The starting design was a 94-residue helical minibinder directed against a DUF29 family protein. How it sat on the target was uncertain, as modelling gave it no reliable placement. All structures and outcomes described here were computed, and none was measured.

Target sequence: MEEILTLHELLLAGDVNRALAIVEEMEEMGLTAIRNRIRSYSKILLIHLIKQAAEKRSTRSWELSIQNSVDEILNTNQRSAGSYYIKRDELTAILEKVYGLALKAAAIEAFEGRHEAEELAAMVDRPEILQQALKMIAPEQ

Starting design: SEELRETNRSLAEIITRLYALASSGFVYSDVDDFYAKYDPNAEGDAELRERRGRKIRRALLKILVLAIETYQANGNAGDKTAQEYYAWAKRELA

Folding the sequences together gives this model.
Amino acid sequence: MEEILTLHELLLAGDVNRALAIVEEMEEMGLTAIRNRIRSYSKILLIHLIKQAAEKRSTRSWELSIQNSVDEILNTNQRSAGSYYIKRDELTAILEKVYGLALKAAAIEAFEGRHEAEELAAMVDRPEILQQALKMIAPEQ
Amino acid sequence: SEELRETNRSLAEIITRLYALASSGFVYSDVDDFYAKYDPNAEGDAELRERRGRKIRRALLKILVLAIETYQANGNAGDKTAQEYYAWAKRELA
């Protein structure tokens, strides 16, 4: 990992200001990956919430997918001091950004694929689904 | 001097931030995904990712030790927080 090697060399050279900039870069890279992982599981979560709402039913498999997605999001987001990396407002933005992709993916599966994404969108309440997902993944606000 | 004071503040900040990174429960196997950038579905071998994460964490611990030793040599050997982080990092590397 080039950043670690660069940081090591900068500290040996006494270039502390550049070393601090590398550490800040590593922290931002860490937050980016946390966001990306949370986004991926948020898509899976939303797919299943959309399917439940559109088909007005649930399955054991769907419940497991929902629970696993929520667990992965919470575990990824938890800091060691009992706080969270990604706050409620940013979690809301992530859910909103991924909703369209989740809807398209849900349309492939719901009703055995009989509906286009636009038709499936009319069967569900987007604000309600987003609020439901947020309640599951943002437990402290 | 002011330059020495500023250098020591930057070292103390580096130490605090490296300690937070190295002591977190976050598995550093995802650090390789950071540099791969846009493949959240990169395979898949959880054991390989775990092993990479342990190597990266170990490298961060060694760098933390270096930063603390530099800080202490700059006249801060009495800093109790740095002493605690040093002892912790040495135990983790053992």
């Amino acid at each position: 990992m080039e950043e670690i090697l660069t940081l090591h060399e900068l500290l040996l050279a006494g270039d502390v200001n550049r070393a601090l900039a590398i550490v800040e870069e590593m922290e931002e890279m860490g937050l980016t990956a946390i966001r990306n992982r949370i986004r991926s599981y948020s898509k899976i979560l939303l797919i299943h919430l959309i399917k439940q709402a559109a088909e007005k039913r649930s399955t054991r498999s769907w419940e497991l997918s929902i629970q696993n997605s929520v667990d992965e999001i919470l575990n990824t987001n938890q800091r060691s001091a009992g706080s969270y990396y990604i706050k409620r407002d940013e979690l809301t933005a992530i859910l909103e950004k991924v909703y369209g992709l989740a809807l398209k993916a849900a349309a492939i599966e719901a009703f055995e694929g009989r509906h286009e994404a636009e038709e499936l969108a009319a069967m569900v309440d987007r604000p309600e689904i987003l609020q439901q997902a947020l309640k599951m993944i943002a437990p402290e606000q | 001097s002011e330059e020495l004071r500023e250098t020591n503040r930057s070292l103390a900040e580096i130490i605090t931030r490296l300690y937070a990174l190295a002591s977190s429960g976050f598995v550093y196997s995802d650090v390789d995904d950071f540099y791969a950038k846009y493949d959240p579905n990169a395979e898949g071998d959880a054991e390989l990712r775990e092993r990479r994460g342990r190597k990266i964490r170990r490298a961060l611990l060694k760098i933390l030790v270096l930063a603390i030793e530099t800080y202490q040599a700059n006249g801060n050997a009495g800093d109790k927080t740095a002493q605690e982080y040093y002892a912790w990092a040495k135990r983790e590397l053992a």

Each candidate was compared with the baseline, the best design up to that point. Residues belong to the binder unless identified as the target's.

## Candidate 1: L18→E

With L18→E in helix 1, the binder ended up with weaker predicted binding. Neither design could be placed reliably, so contacts could not explain the cost of exchanging a hydrophobic side chain for a charged one. The starting design remained the baseline.

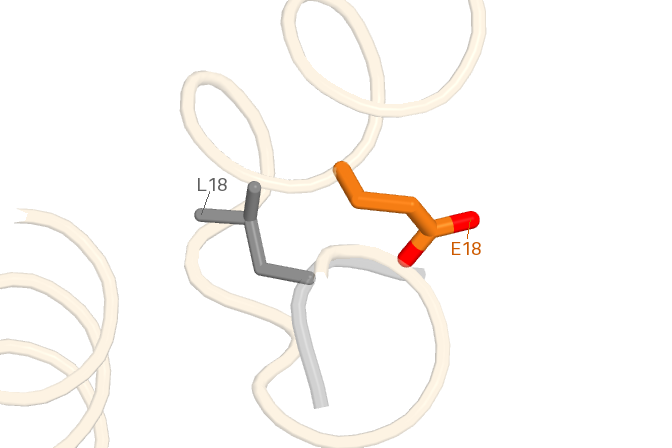
L18→E, with the old side chain in gray and the new in orange; target residues, blue in other close-ups, are too distant to appear. Dashes in these pictures mark polar contacts in a single prediction; the text follows the consensus of the predictions, so the two can differ.

## Candidate 2: I14→Q

With I14→Q applied, modelled binding was reduced. This put a polar amide in place of a branched hydrocarbon in helix 1, but the binding mode was unresolved both before and after, leaving the cause open. I14 was kept.

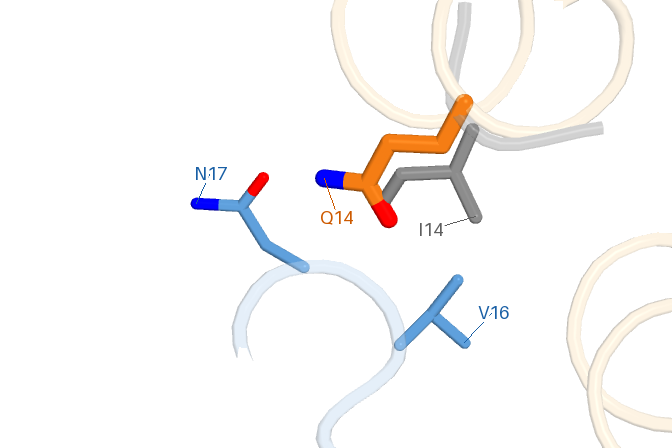
I14→Q with target V16 and N17, the old binder superimposed on the new pose.

## Candidate 3: D33→Y and Y38→D

With D33→Y in helix 2 and Y38→D in a loop, the binder was predicted to grip the target better. It now adopted a well-defined placement, although neither new residue touched the target consistently. The effect may have been indirect, and it could not be assigned to either substitution alone. Both entered the baseline.

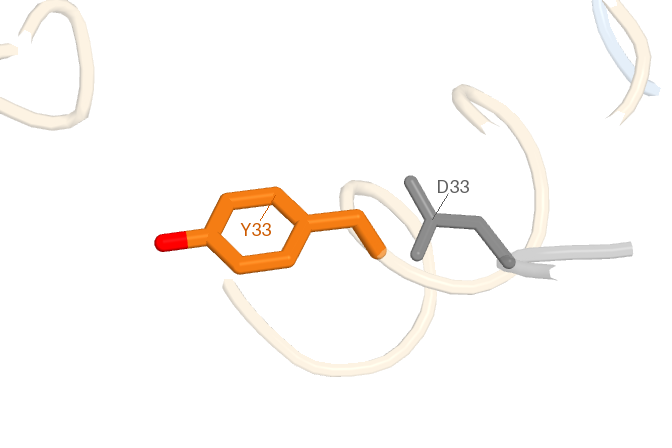
D33→Y, with no target residue near enough to be drawn.

## Candidate 4: I14→V and F34→V

Predicted affinity worsened after I14→V and F34→V. In the baseline, I14 lay against target V16, A19 and L20, whereas F34 in helix 2 had no consistent partner. The variant lost its defined placement. The shorter valine at position 14 may have covered this hydrophobic patch less well, but F34→V could also have contributed. Neither was retained.

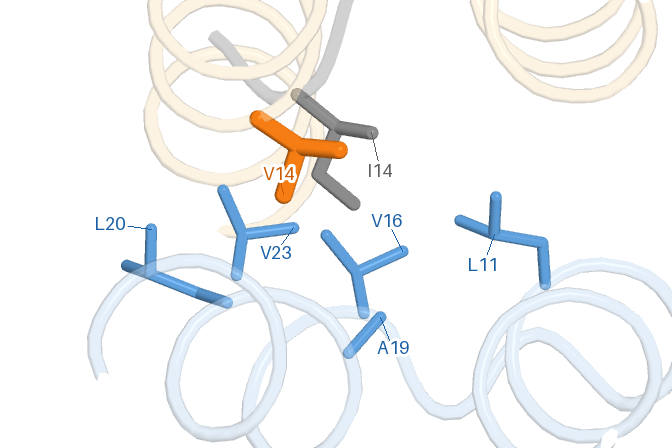
I14→V among target L11, V16, A19, L20 and V23.

## Candidate 5: L11→I

L11→I was essentially neutral for predicted binding. Both isomers reached from helix 1 to target V16, suggesting that this hydrophobic contact tolerated a change in branching. The baseline kept leucine.

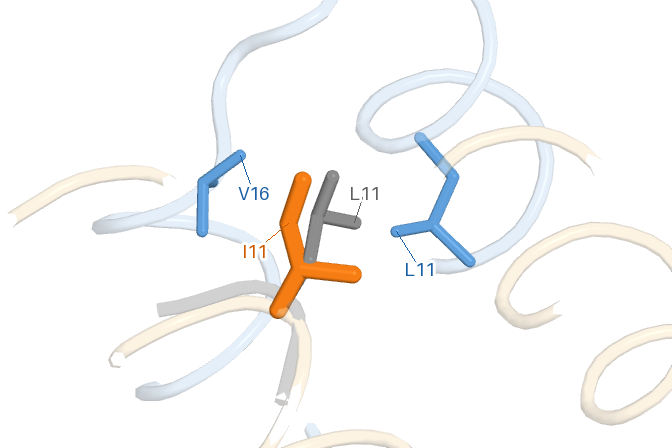
Binder L11→I beside target L11 and V16.

## Candidate 6: L18→F

As for L18→F, the binder ended up binding worse in the prediction. L18 had rested on target V23, and with phenylalanine the complex could no longer be modelled with confidence. A rigid aromatic ring, although hydrophobic, may have been too bulky for a space that suited leucine. L18 stayed.

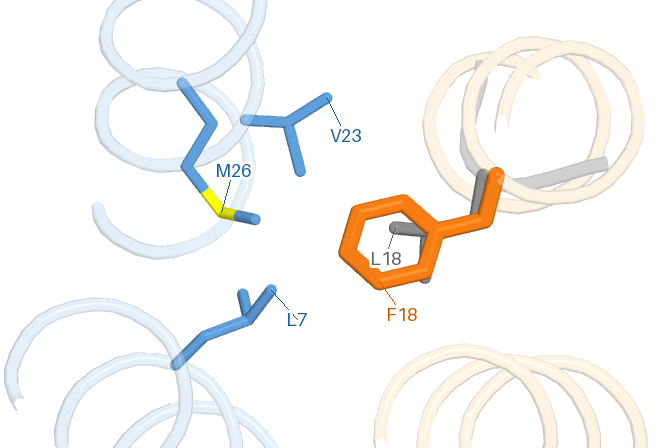
L18→F near target L7, V23 and M26.

## Candidate 7: L11→A and L18→Q

With L11→A and L18→Q applied, expected binding was greatly reduced. The leucines had met target V16 and V23, respectively, and the variant had no dependable placement. Shortening one side chain and making the other polar probably eroded the hydrophobic face of helix 1, though their separate shares were unknown. The baseline was unchanged.

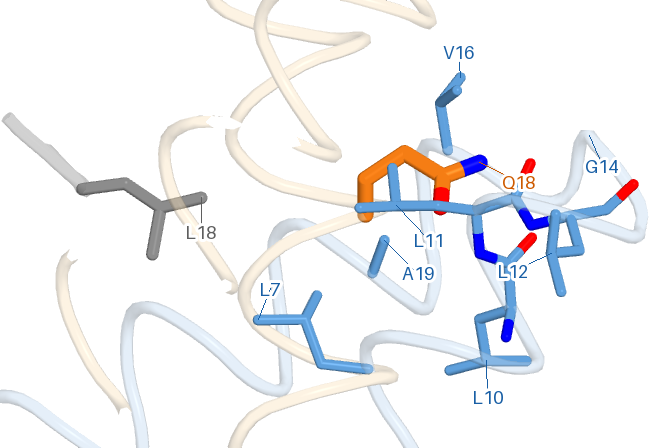
L18→Q overlaid on the earlier pose, with target L7, L10, L11, L12, G14, V16 and A19.

## Candidate 8: I63→F

With I63→F, the binder's modelled grip was far worse. I63 in helix 3 had nestled against target I4, L7 and H8, on adjacent turns of a helix, and its replacement left the binding mode uncertain. The larger ring plausibly disrupted the close fit between the helices. It was not carried forward.

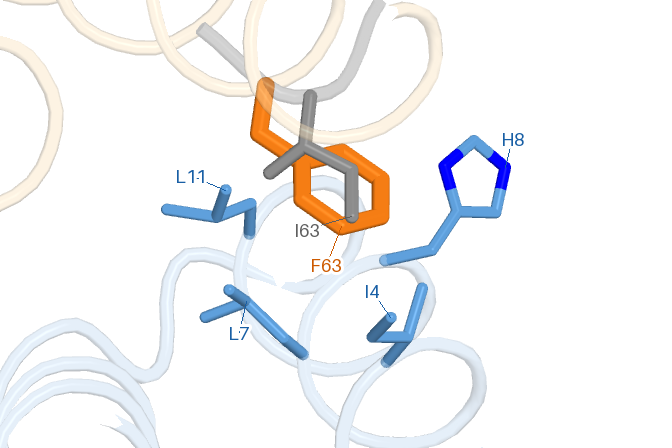
I63→F with target I4, L7, H8 and L11.

## Candidate 9: E43→I

Computed affinity was roughly maintained after E43→I. This loop position made no lasting contact with the target as either glutamate or isoleucine, which may explain why its charge mattered little. The binder shifted on the target without evident benefit, and E43 was kept.

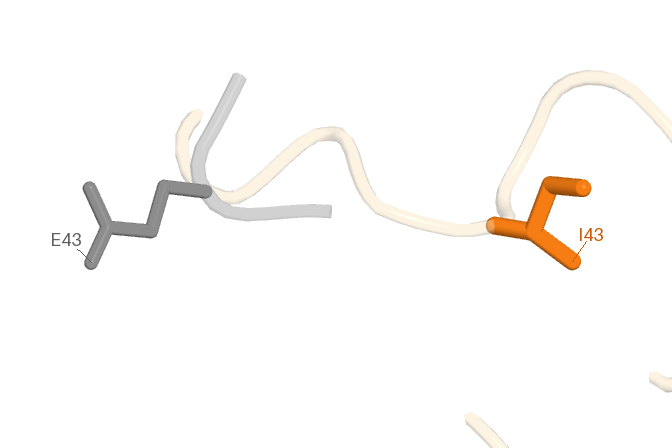
E43→I, the old binder superimposed on the new pose, with no target residue in range.

## Candidate 10: Y35→L

Y35→L was neither a clear gain nor a clear loss for predicted binding. The tyrosine in helix 2 had no regular partner, whereas leucine reached target M1. Chain ends are often mobile, so a contact there may have been worth little. The baseline retained Y35.

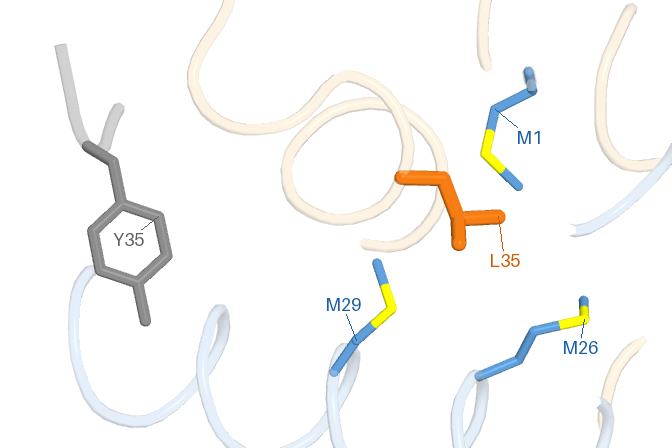
Y35→L with target M1, M26 and M29, the old binder superimposed on the new pose.

## Candidate 11: I14→Y

After I14→Y, the binder ended up with poorer expected binding. Isoleucine had fitted against target V16, A19 and L20, but the tyrosine variant could not be positioned reliably. Together with the glutamine and valine candidates, this suggested a preference for a medium-sized aliphatic side chain, although valine was never tested alone. I14 remained.

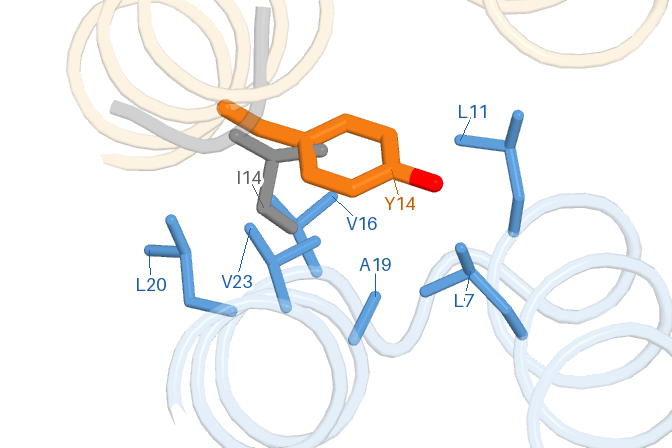
I14→Y among target L7, L11, V16, A19, L20 and V23.

## Candidate 12: L21→M

With L21→M applied, predicted binding was enhanced. Leucine in helix 1 had touched only target E27, while methionine also reached target M26. Its longer, flexible side chain probably followed this surface more closely. Elsewhere, a backbone hydrogen bond formed between S24 and target S80, and I14 lost contact with target V16. M21 joined the baseline.

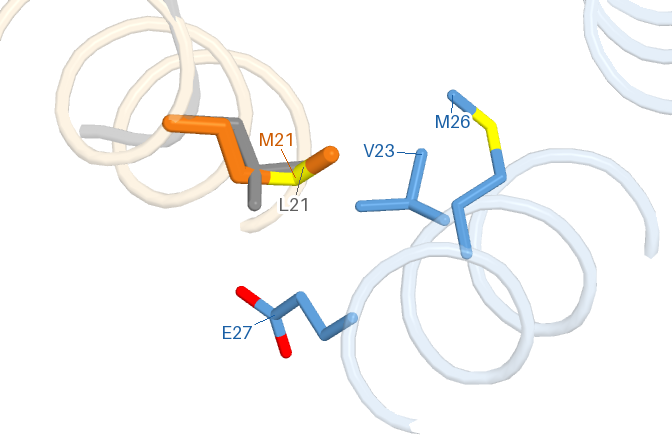
L21→M beside target V23, M26 and E27.

## Candidate 13: L66→Y

With L66→Y, the binder was predicted to hold the target about as well as before. Either side chain extended from helix 3 to target L11 and L12, so this site apparently had room for a ring. K37 gained a salt bridge to target E3, while the S24 bond to target S80 and a contact between Y35 and target M29 disappeared. These changes may have offset one another, and L66 was kept.

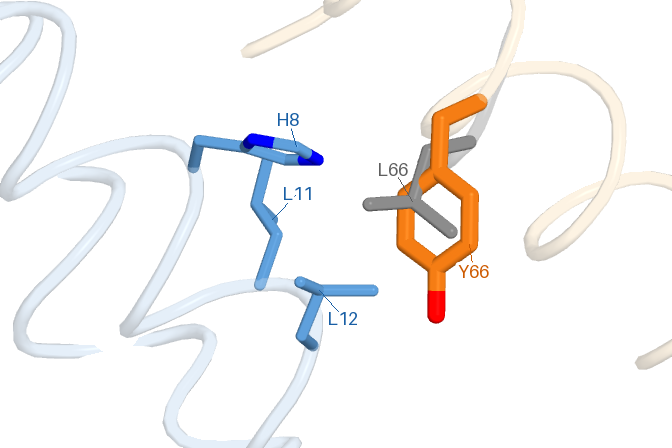
L66→Y with target H8, L11 and L12.

## Candidate 14: R49→K

Modelled affinity held about level after R49→K. The substitution preserved a positive charge in helix 3, and neither residue engaged the target consistently. S24 exchanged its backbone hydrogen bond with target S80 for a hydrogen bond to target Y85. The baseline did not change.

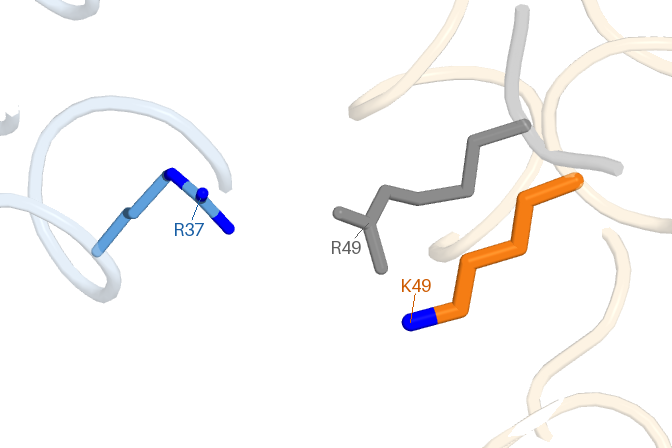
R49→K near target R37.

## Candidate 15: D30→L

D30→L was a large gain for predicted binding. Aspartate in helix 2 had made no stable contact, whereas leucine settled against target M26. Nearby, S29 now met target G30 and I34, and D32 formed a salt bridge with target R37. Replacing a carboxylate, which is costly to bury, probably allowed helix 2 to seat on this largely nonpolar surface. The gain came despite lost contacts from S10, S24 and Y35 to target V16, S80 and M29, respectively. L30 was carried forward.

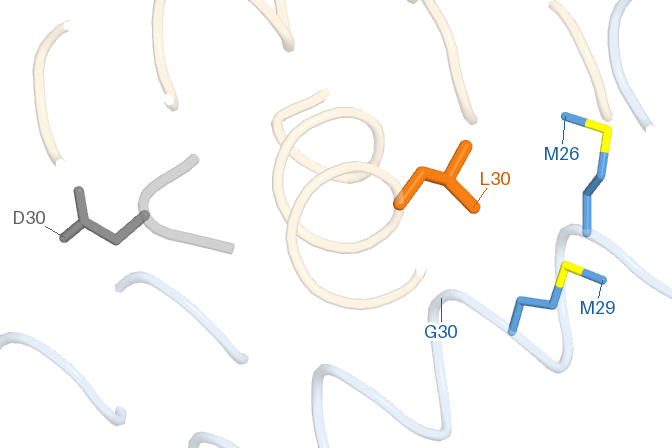
D30→L with target M26, M29 and G30, the old binder superimposed on the new pose.

## Candidate 16: F26→N

As for F26→N, predicted binding ended up far worse. The phenylalanine in helix 2 had spanned target E27, G30, I34 and Y85. Asparagine kept only target Y85, with which it also made a backbone hydrogen bond. The salt bridge from D32 to target R37 was lost, while F34 gained a contact with target E3. The small polar side chain apparently could not replace the broad surface of the ring, and F26 was retained.

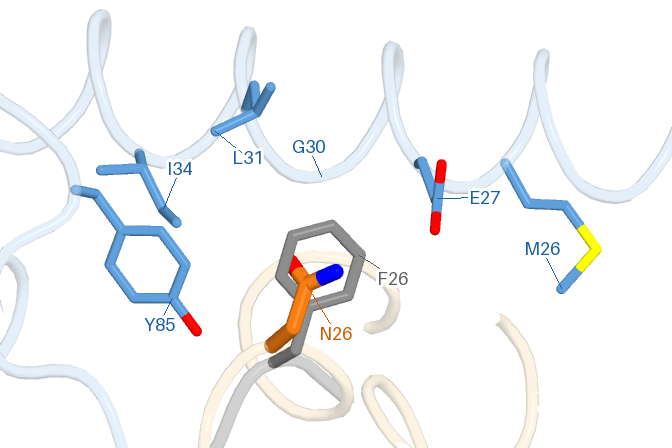
F26→N among target M26, E27, G30, L31, I34 and Y85.

## Final design and target preferences

Candidate 15 ranked best overall. It carried L21→M, D30→L, D33→Y and Y38→D, and had a confidently modelled interface and far better predicted binding than the starting design.

Final sequence: SEELRETNRSLAEIITRLYAMASSGFVYSLVDYFYAKDDPNAEGDAELRERRGRKIRRALLKILVLAIETYQANGNAGDKTAQEYYAWAKRELA

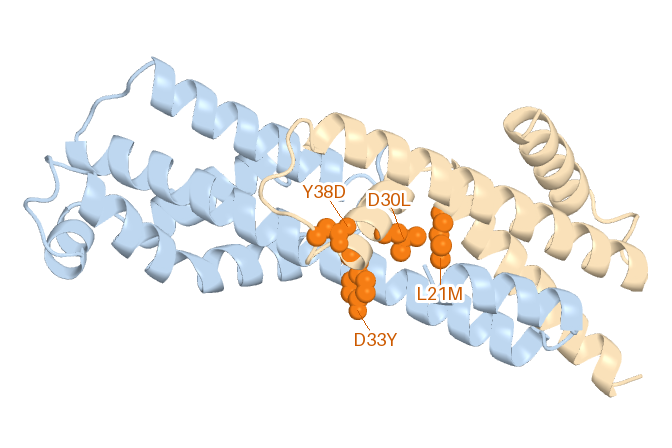
The final complex, with the target in pale blue, the binder in pale orange and side chains that differ from the start as orange spheres.

The predictions favored a hydrophobic face spread over all three helices. In helix 1, this meant leucine or isoleucine at position 11 against target V16, I14 against target A19, L20 and V23, and L18 against target V23, with a flexible M21 reaching target V23, M26 and E27. In helix 2, they favored an aromatic F26 across target E27, G30, I34 and Y85, and a nonpolar L30 on target M26. Y33 touched target M29 and T32 in the final model, but was introduced only together with D38. In helix 3, an aliphatic I63 suited target I4, L7 and H8, while position 66 accepted leucine or tyrosine.

Polar contacts accompanied this face, although none was tested by direct substitution: S10 hydrogen-bonded to target N17, R17 formed salt bridges with target E24 and E27, and D32 paired with target R37.

The predictions disfavored aromatic replacements at positions 14, 18 and 63, and polar or charged side chains at 14, 18, 26 and 30. Smaller residues at 11 and 14 also appeared unfavorable, though that evidence came only from paired substitutions.